User: The target is an RNA-binding S4 domain-containing protein from Bacteroidota: MRVDKFLWAVRVFKTRSMASQHCREGKVFVDGKAVKPAREVKVGEVVNVRKGAVTFSYEVVSFPRSRVGAALVPDHMRDVTAPEEKEKLEMIRLAQQDRPKGVGRPTKRDRRDWEKAFRS

The starting design is a 65-residue minibinder: SDEEIKRIVLELIANEEEAIEKLIWFDYDELIQIRDYLEKNYPGESGKILRIINAFLEVFEAEMQ

Computed backbone of the complex, before any changes:
Amino acid sequence: MRVDKFLWAVRVFKTRSMASQHCREGKVFVDGKAVKPAREVKVGEVVNVRKGAVTFSYEVVSFPRSRVGAALVPDHMRDVTAPEEKEKLEMIRLAQQDRPKGVGRPTKRDRRDWEKAFRS
Amino acid sequence: SDEEIKRIVLELIANEEEAIEKLIWFDYDELIQIRDYLEKNYPGESGKILRIINAFLEVFEAEMQ
Repeated sequence: MRVDKFLWAVRVFKTRSMASQHCREGKVFVDGKAVKPAREVKVGEVVNVRKGAVTFSYEVVSFPRSRVGAALVPDHMRDVTAPEEKEKLEMIRLAQQDRPKGVGRPTKRDRRDWEKAFRS
Repeated sequence: SDEEIKRIVLELIANEEEAIEKLIWFDYDELIQIRDYLEKNYPGESGKILRIINAFLEVFEAEMQ
């Protein structure tokens, strides 16, 4: 399955055109190399997607037939994003809350909000 | 373009709860432009949005070192 179609089908991108363009901008990586939109991915490969300052990592579990509903995404893709990247997002979410400096690592509730941010 | 930045800023002000989802897509230079426009044109409207932009910029700057 083409990487642009896969990323769209598992809801990483809202449209297939956005997924294709992100690949053309050199922001999608497999095995440390930027990939073209037409690059075929294999089950077990990890697709890295750079969104600004944060890099997300998605393992291919299986190939969906088409774009799936949010509840079905885990059947086809596992989020394996590095903890360091997840910490960046939580620091950003805490910044919007007007908290004192030195507030610790995010809670379980913050994880749900983090996942929601990836669905745009 | 200034017109594109204006549309982004107005959308952020109107939808503050989606600000992280919208701002995560921008690179460093784009975030600087958005911040500068917001500070110049909407200084009273934007405390939460500015905190989010500055947090993204801080993450970028930490990786540049």

Where does it sit?

Reply: All structures and outcomes here are model predictions, not measurements. Binder helix 2 lies against target residues including Phe13, His22, Lys51 and Gly52. Binder helix 4 runs along the target helix bearing Lys88, Ile92, Ala95 and Gln96. This design is our first baseline, and every mutation is in the binder.

User: What happens with Asp27 to Glu and Lys48 to Met?

Reply: This mutant is expected to enhance affinity and becomes the baseline. In a binder loop, Asp27 has no lasting contact, whereas Glu forms salt bridges with target Lys27 and Arg50, plausibly through its longer reach. On helix 4, Met48 rests against target Gln96 as Lys did. Binder Ile20 also gains contact with that glutamine, and binder Arg51 pairs with target Asp98. Either mutation could contribute.

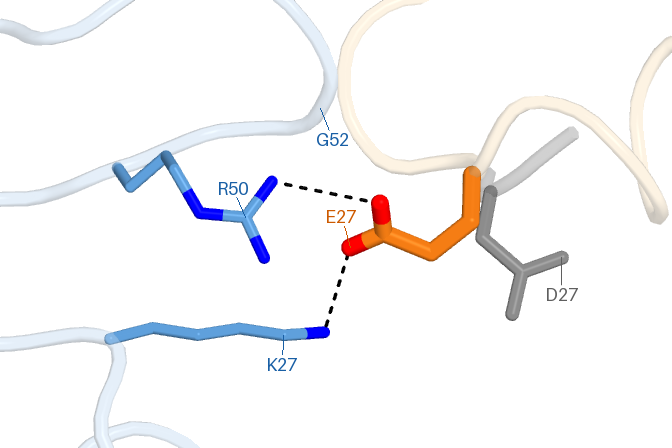
Asp27 to Glu, with the old side chain gray, the new one orange, and target Lys27, Arg50 and Gly52 blue. The close-ups each come from a single predicted structure, whose polar contacts are dashed; the text counts only contacts that most of the models share.

User: How about Ile52 to Leu and Phe56 to Asp?

Reply: These are expected to reduce affinity sharply, so the baseline stays. Leu52 keeps helix 4's contact with target Gln96 and adds the target's Ile92 and Ala95, but the binder shifts. Binder Asp56 meets target Ile92 as Phe did, and pressing a charge against that hydrophobic side chain may be costly.

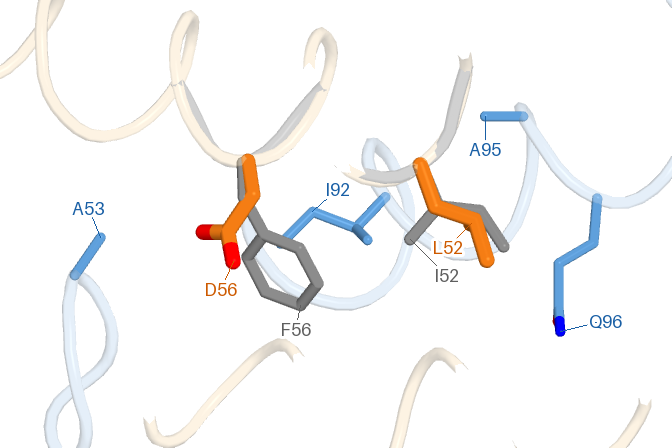
Ile52 to Leu and Phe56 to Asp near target Ile92, Ala95 and Gln96, with the old binder overlaid on the new pose.

User: And Ile20 to Asp with Val59 to Gln?

Reply: A large reduction in affinity is expected, and neither is kept. On helix 2, Asp20 hydrogen-bonds to target Gln96 but loses target Ile92. On helix 4, Gln59 retains the target's Lys88 while losing its Ala53 and Ile92. The binder shifts and picks up contacts near the target's C-terminus, which apparently cannot replace the nonpolar packing.

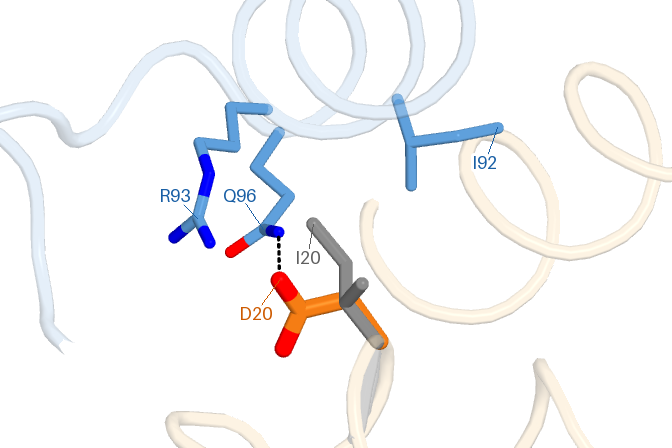
Ile20 to Asp near target Ile92, Arg93 and Gln96, with the old binder overlaid on the new pose.

User: What about Val59 to Ile and Glu63 to Asn?

Reply: Together they are expected to enhance affinity, and both join Glu27 and Met48 in the baseline. Ile59 touches target Ala53, Lys88 and Ile92 as Val did, perhaps filling the space better. A turn along helix 4, Asn63 trades a salt bridge with target Lys88 for hydrogen bonds to that lysine and the backbone of target Ala53. Their separate contributions are unknown.

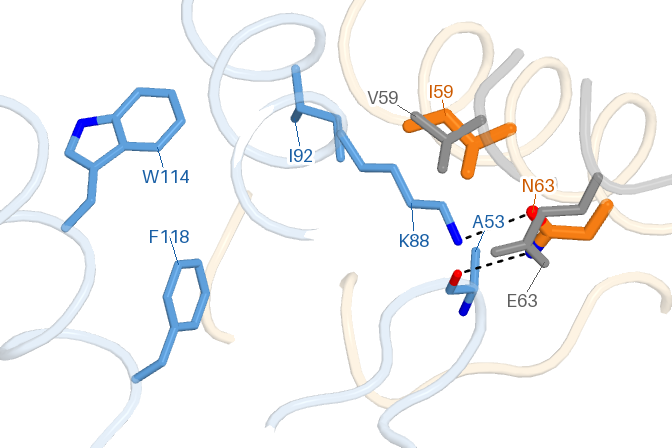
Val59 to Ile and Glu63 to Asn, with target Ala53, Lys88, Ile92, Trp114 and Phe118.

User: Arg51 to Lys and Phe60 to Lys?

Reply: The pair is expected to reduce affinity greatly and is dropped. In the baseline's helix 4, Arg51 hydrogen-bonds to the backbone of target Ala95, Gln96 and Gln97 and pairs with target Asp98, while Phe60 covers target Gly52 and Ala53. The mutant cannot be placed reliably, so its contacts are unknown. Lysine may substitute poorly for both arginine's branched hydrogen-bonding group and a flat ring.

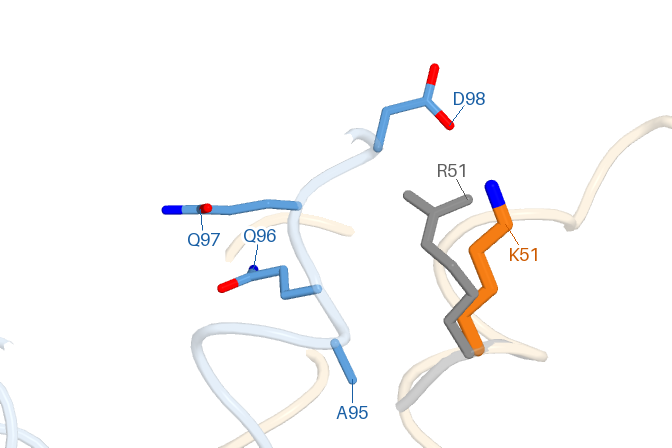
Arg51 to Lys near target Ala95, Gln96, Gln97 and Asp98, with the mutant overlaid on the baseline pose.

User: What do Asn15 to His and Glu16 to Gln do?

Reply: Expected affinity is essentially unchanged, so the baseline stands. These binder loop positions make no persistent target contact before or after, which probably explains their tolerance.

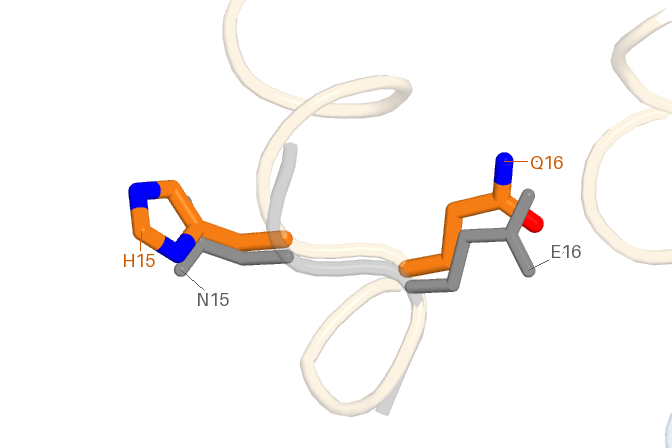
Asn15 to His and Glu16 to Gln, with no target residue near enough to draw.

User: How does Trp25 to His with Ala55 to Glu fare?

Reply: It is expected to reduce affinity markedly and is set aside. On helix 2, Trp25 spans target Phe13, His22 and Lys51, but the smaller His reaches only the lysine. On helix 4, Glu55 keeps target Ile92 and adds target Met91 and Ala95. Both it and binder Glu58 form salt bridges with target Lys101, while binder Arg51 loses its bond to target Gln96's backbone. The losses seem to outweigh the new contacts.

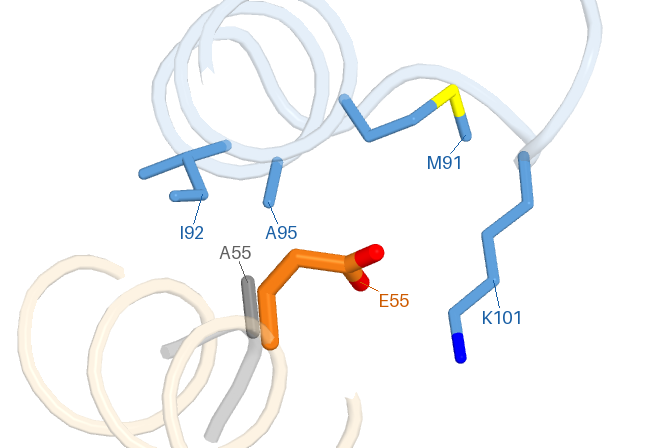
Ala55 to Glu, with target Met91, Ile92, Ala95 and Lys101.

User: And Glu27 to Arg with Ala55 to Ser?

Reply: Affinity is expected to fall steeply, so the baseline holds. No reliable placement emerges to show new contacts. Arg27 would put a positive charge where Glu pairs with target Lys27 and Arg50, suggesting repulsion, and Ser55 would bring a hydroxyl to where Ala touches target Ile92.

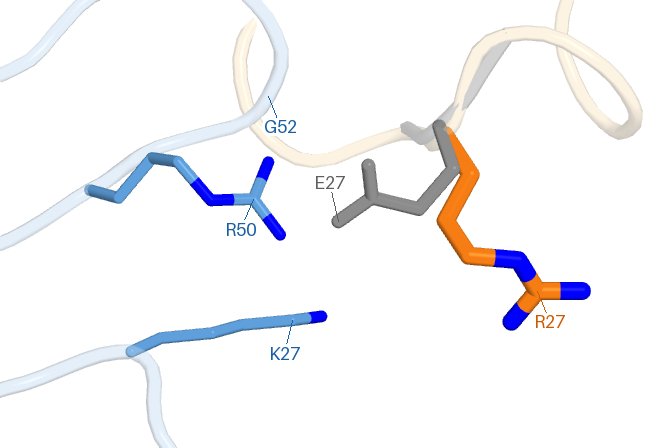
Glu27 to Arg near target Lys27, Arg50 and Gly52, with the mutant overlaid on the baseline pose.

User: What about Ile24 to Met and Trp25 to Glu?

Reply: This mutant is expected to reduce affinity substantially and is not kept. On helix 2, Met24 preserves the backbone hydrogen bond to target Gly52 and contact with target Phe56, but exchanges the target's Val54 and Phe118 for its Lys51. Glu25 loses target Phe13 and only grazes the target's His22 and Lys51. Poorer hydrophobic packing is a likely cause.

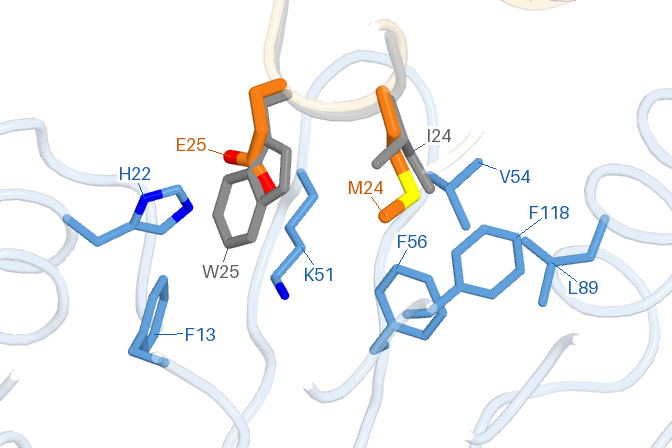
Ile24 to Met and Trp25 to Glu, with target Phe13, His22, Lys51, Val54, Phe56 and Phe118.

User: Glu21 to Arg and Ile59 to Met?

Reply: Reduced affinity is expected, leaving the baseline in place. Position 21 on helix 2 only brushes the target's C-terminal region with either side chain. Met59 keeps target Lys88 and Ile92 but loses target Ala53, so branched Ile may fit better than flexible Met.

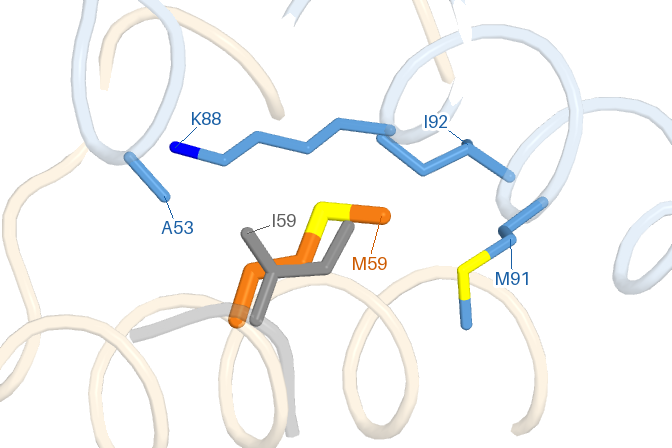
Ile59 to Met, with target Ala53, Lys88, Met91 and Ile92.

User: What follows from Phe26 to His and Glu27 to Pro?

Reply: They are expected to reduce affinity strongly, and neither carries forward. Binder loop position 26 skims target Gly52 either way. Pro27 gives up the salt bridges to target Lys27 and Arg50, a plausible cause, and may also constrain the loop.

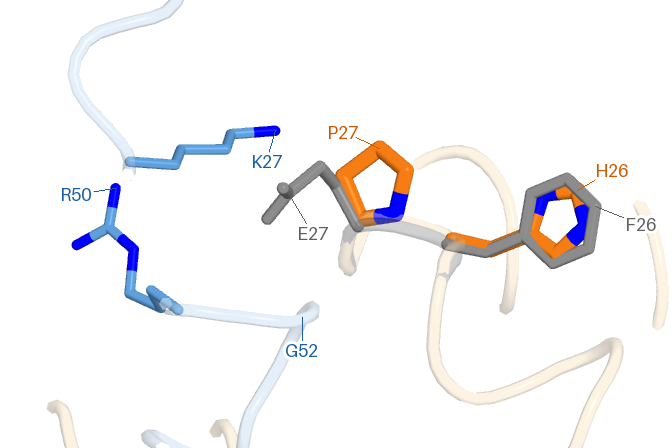
Phe26 to His and Glu27 to Pro, with target Lys27, Arg50 and Gly52.

User: How about Glu21 to Asp and Arg51 to His?

Reply: These are expected to reduce affinity, so the baseline remains. Asp21 loses Glu's faint contact with target Ala117 and Phe118. His51 still touches target Ala95 but lacks arginine's backbone hydrogen bonds and its salt bridge to target Asp98, probably because it is shorter and mostly neutral.

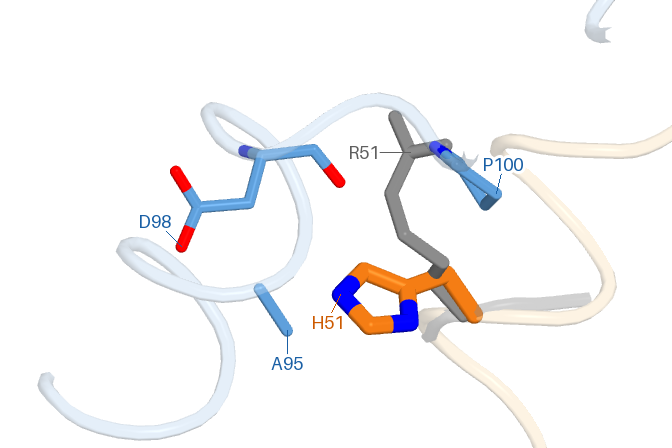
Arg51 to His near target Ala95, Asp98 and Pro100, with the old binder overlaid on the new pose.

User: And Glu21 to Trp with Glu27 to Phe?

Reply: A large drop in affinity is expected, and both are discarded. The mutant's position is too uncertain for contacts to explain it. Phe cannot reproduce Glu27's salt bridges to target Lys27 and Arg50, though the bulk of binder Trp21 might also matter.

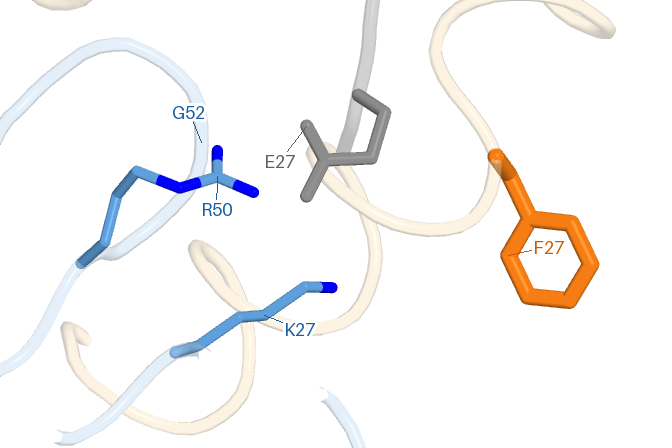
Glu27 to Phe near target Lys27, Arg50 and Gly52, with the mutant overlaid on the baseline pose.

User: What if Glu27 to Arg comes with Phe56 to Leu?

Reply: That combination is expected to reduce affinity severely and is not adopted. Binder Leu56 still meets target Ile92, but Arg27 finds no stable partner in place of Glu's salt bridges. Hydrogen bonds also vanish from binder Ile24 to target Gly52 and from binder Arg51 to target Gln96. Every mutant replacing Glu27 fares much worse, suggesting that the acid matters, although each carries another mutation.

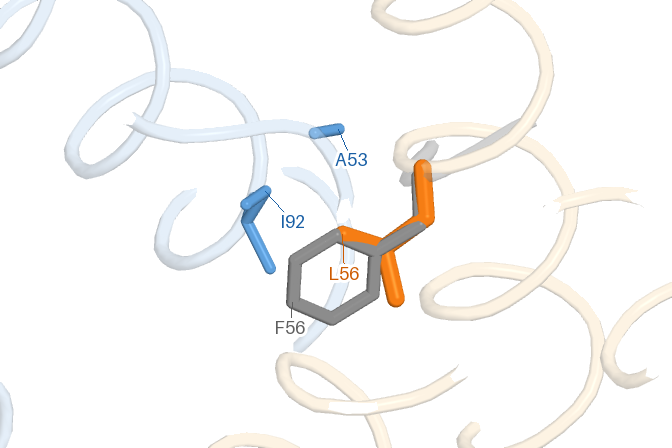
Binder Phe56 to Leu, with target Ala53 and Ile92.

User: Ile52 to Lys and Phe56 to Met?

Reply: Expected affinity is greatly reduced, so the baseline stays. Lys52 keeps target Gln96, adds a hydrogen bond to it and reaches target Ile92, which binder Met56 touches as Phe did. However, the binder shifts: its Ile20 leaves target Gln96, and its Arg51 loses hydrogen bonds to the backbone of target Ala95 and Gln96. The original pair may help hold the helices in position.

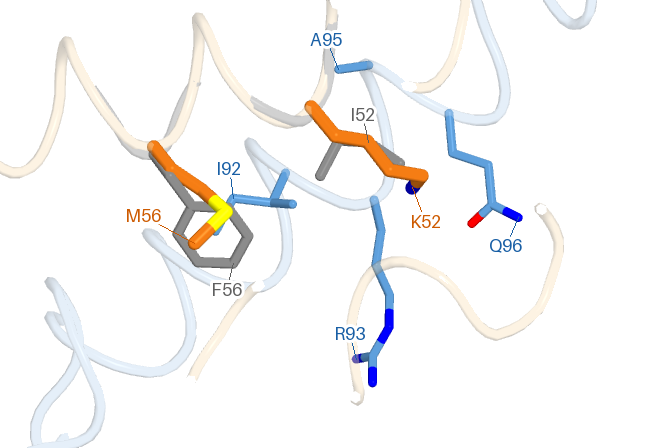
Ile52 to Lys and Phe56 to Met near target Ile92, Ala95 and Gln96, with the old binder overlaid on the new pose.

User: What about Ile24 to Val and Phe26 to Val?

Reply: This mutant is expected to reduce affinity considerably and is dropped. The shorter Val24 retains the backbone bond to target Gly52 and packing against target Phe56 and Phe118, but loses target Val54. Binder position 26 still just grazes target Gly52. These small contact changes do not fully explain so large an effect.

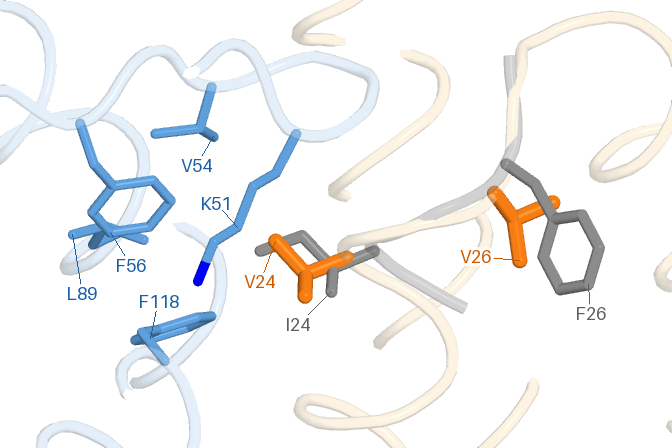
Ile24 to Val and Phe26 to Val, with target Lys51, Val54, Phe56, Leu89 and Phe118.

User: Which design comes out best?

Reply: The baseline carrying Asp27 to Glu, Lys48 to Met, Val59 to Ile and Glu63 to Asn. Together these are expected to enhance affinity greatly over the start, and the interface is predicted with confidence.

Its sequence is: SDEEIKRIVLELIANEEEAIEKLIWFEYDELIQIRDYLEKNYPGESGMILRIINAFLEIFEANMQ

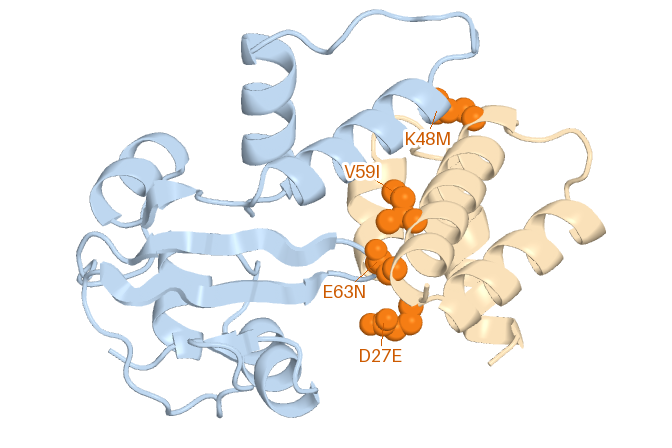
The whole final complex, with the target pale blue, the binder pale orange, and side chains that differ from the start as orange spheres.

User: What does this target want from a binder?

Reply: The mutations come in pairs, so individual preferences are inferences. The predictions favor a hydrophobic center. Binder Ile20, Ala55, Phe56 and Ile59 surround target Ile92, binder Met48 and Ile52 lie against target Gln96, and binder Phe60 covers target Gly52 and Ala53. On helix 2, they favor branched Ile24 against target Val54, Phe56 and Phe118, and the broad ring of Trp25 against target Phe13, His22 and Lys51.

Around that center, they favor polar side chains of suitable reach: binder Glu27 for target Lys27 and Arg50, binder Arg51 for target Asp98 and the nearby backbone, and binder Asn63 for target Lys88 and Ala53. They argue against putting charges into the hydrophobic center, shrinking the binder's Ile24 or Trp25, or replacing its Glu27 or Arg51. A new salt bridge or hydrogen bond appears to be a poor trade when it costs that central packing.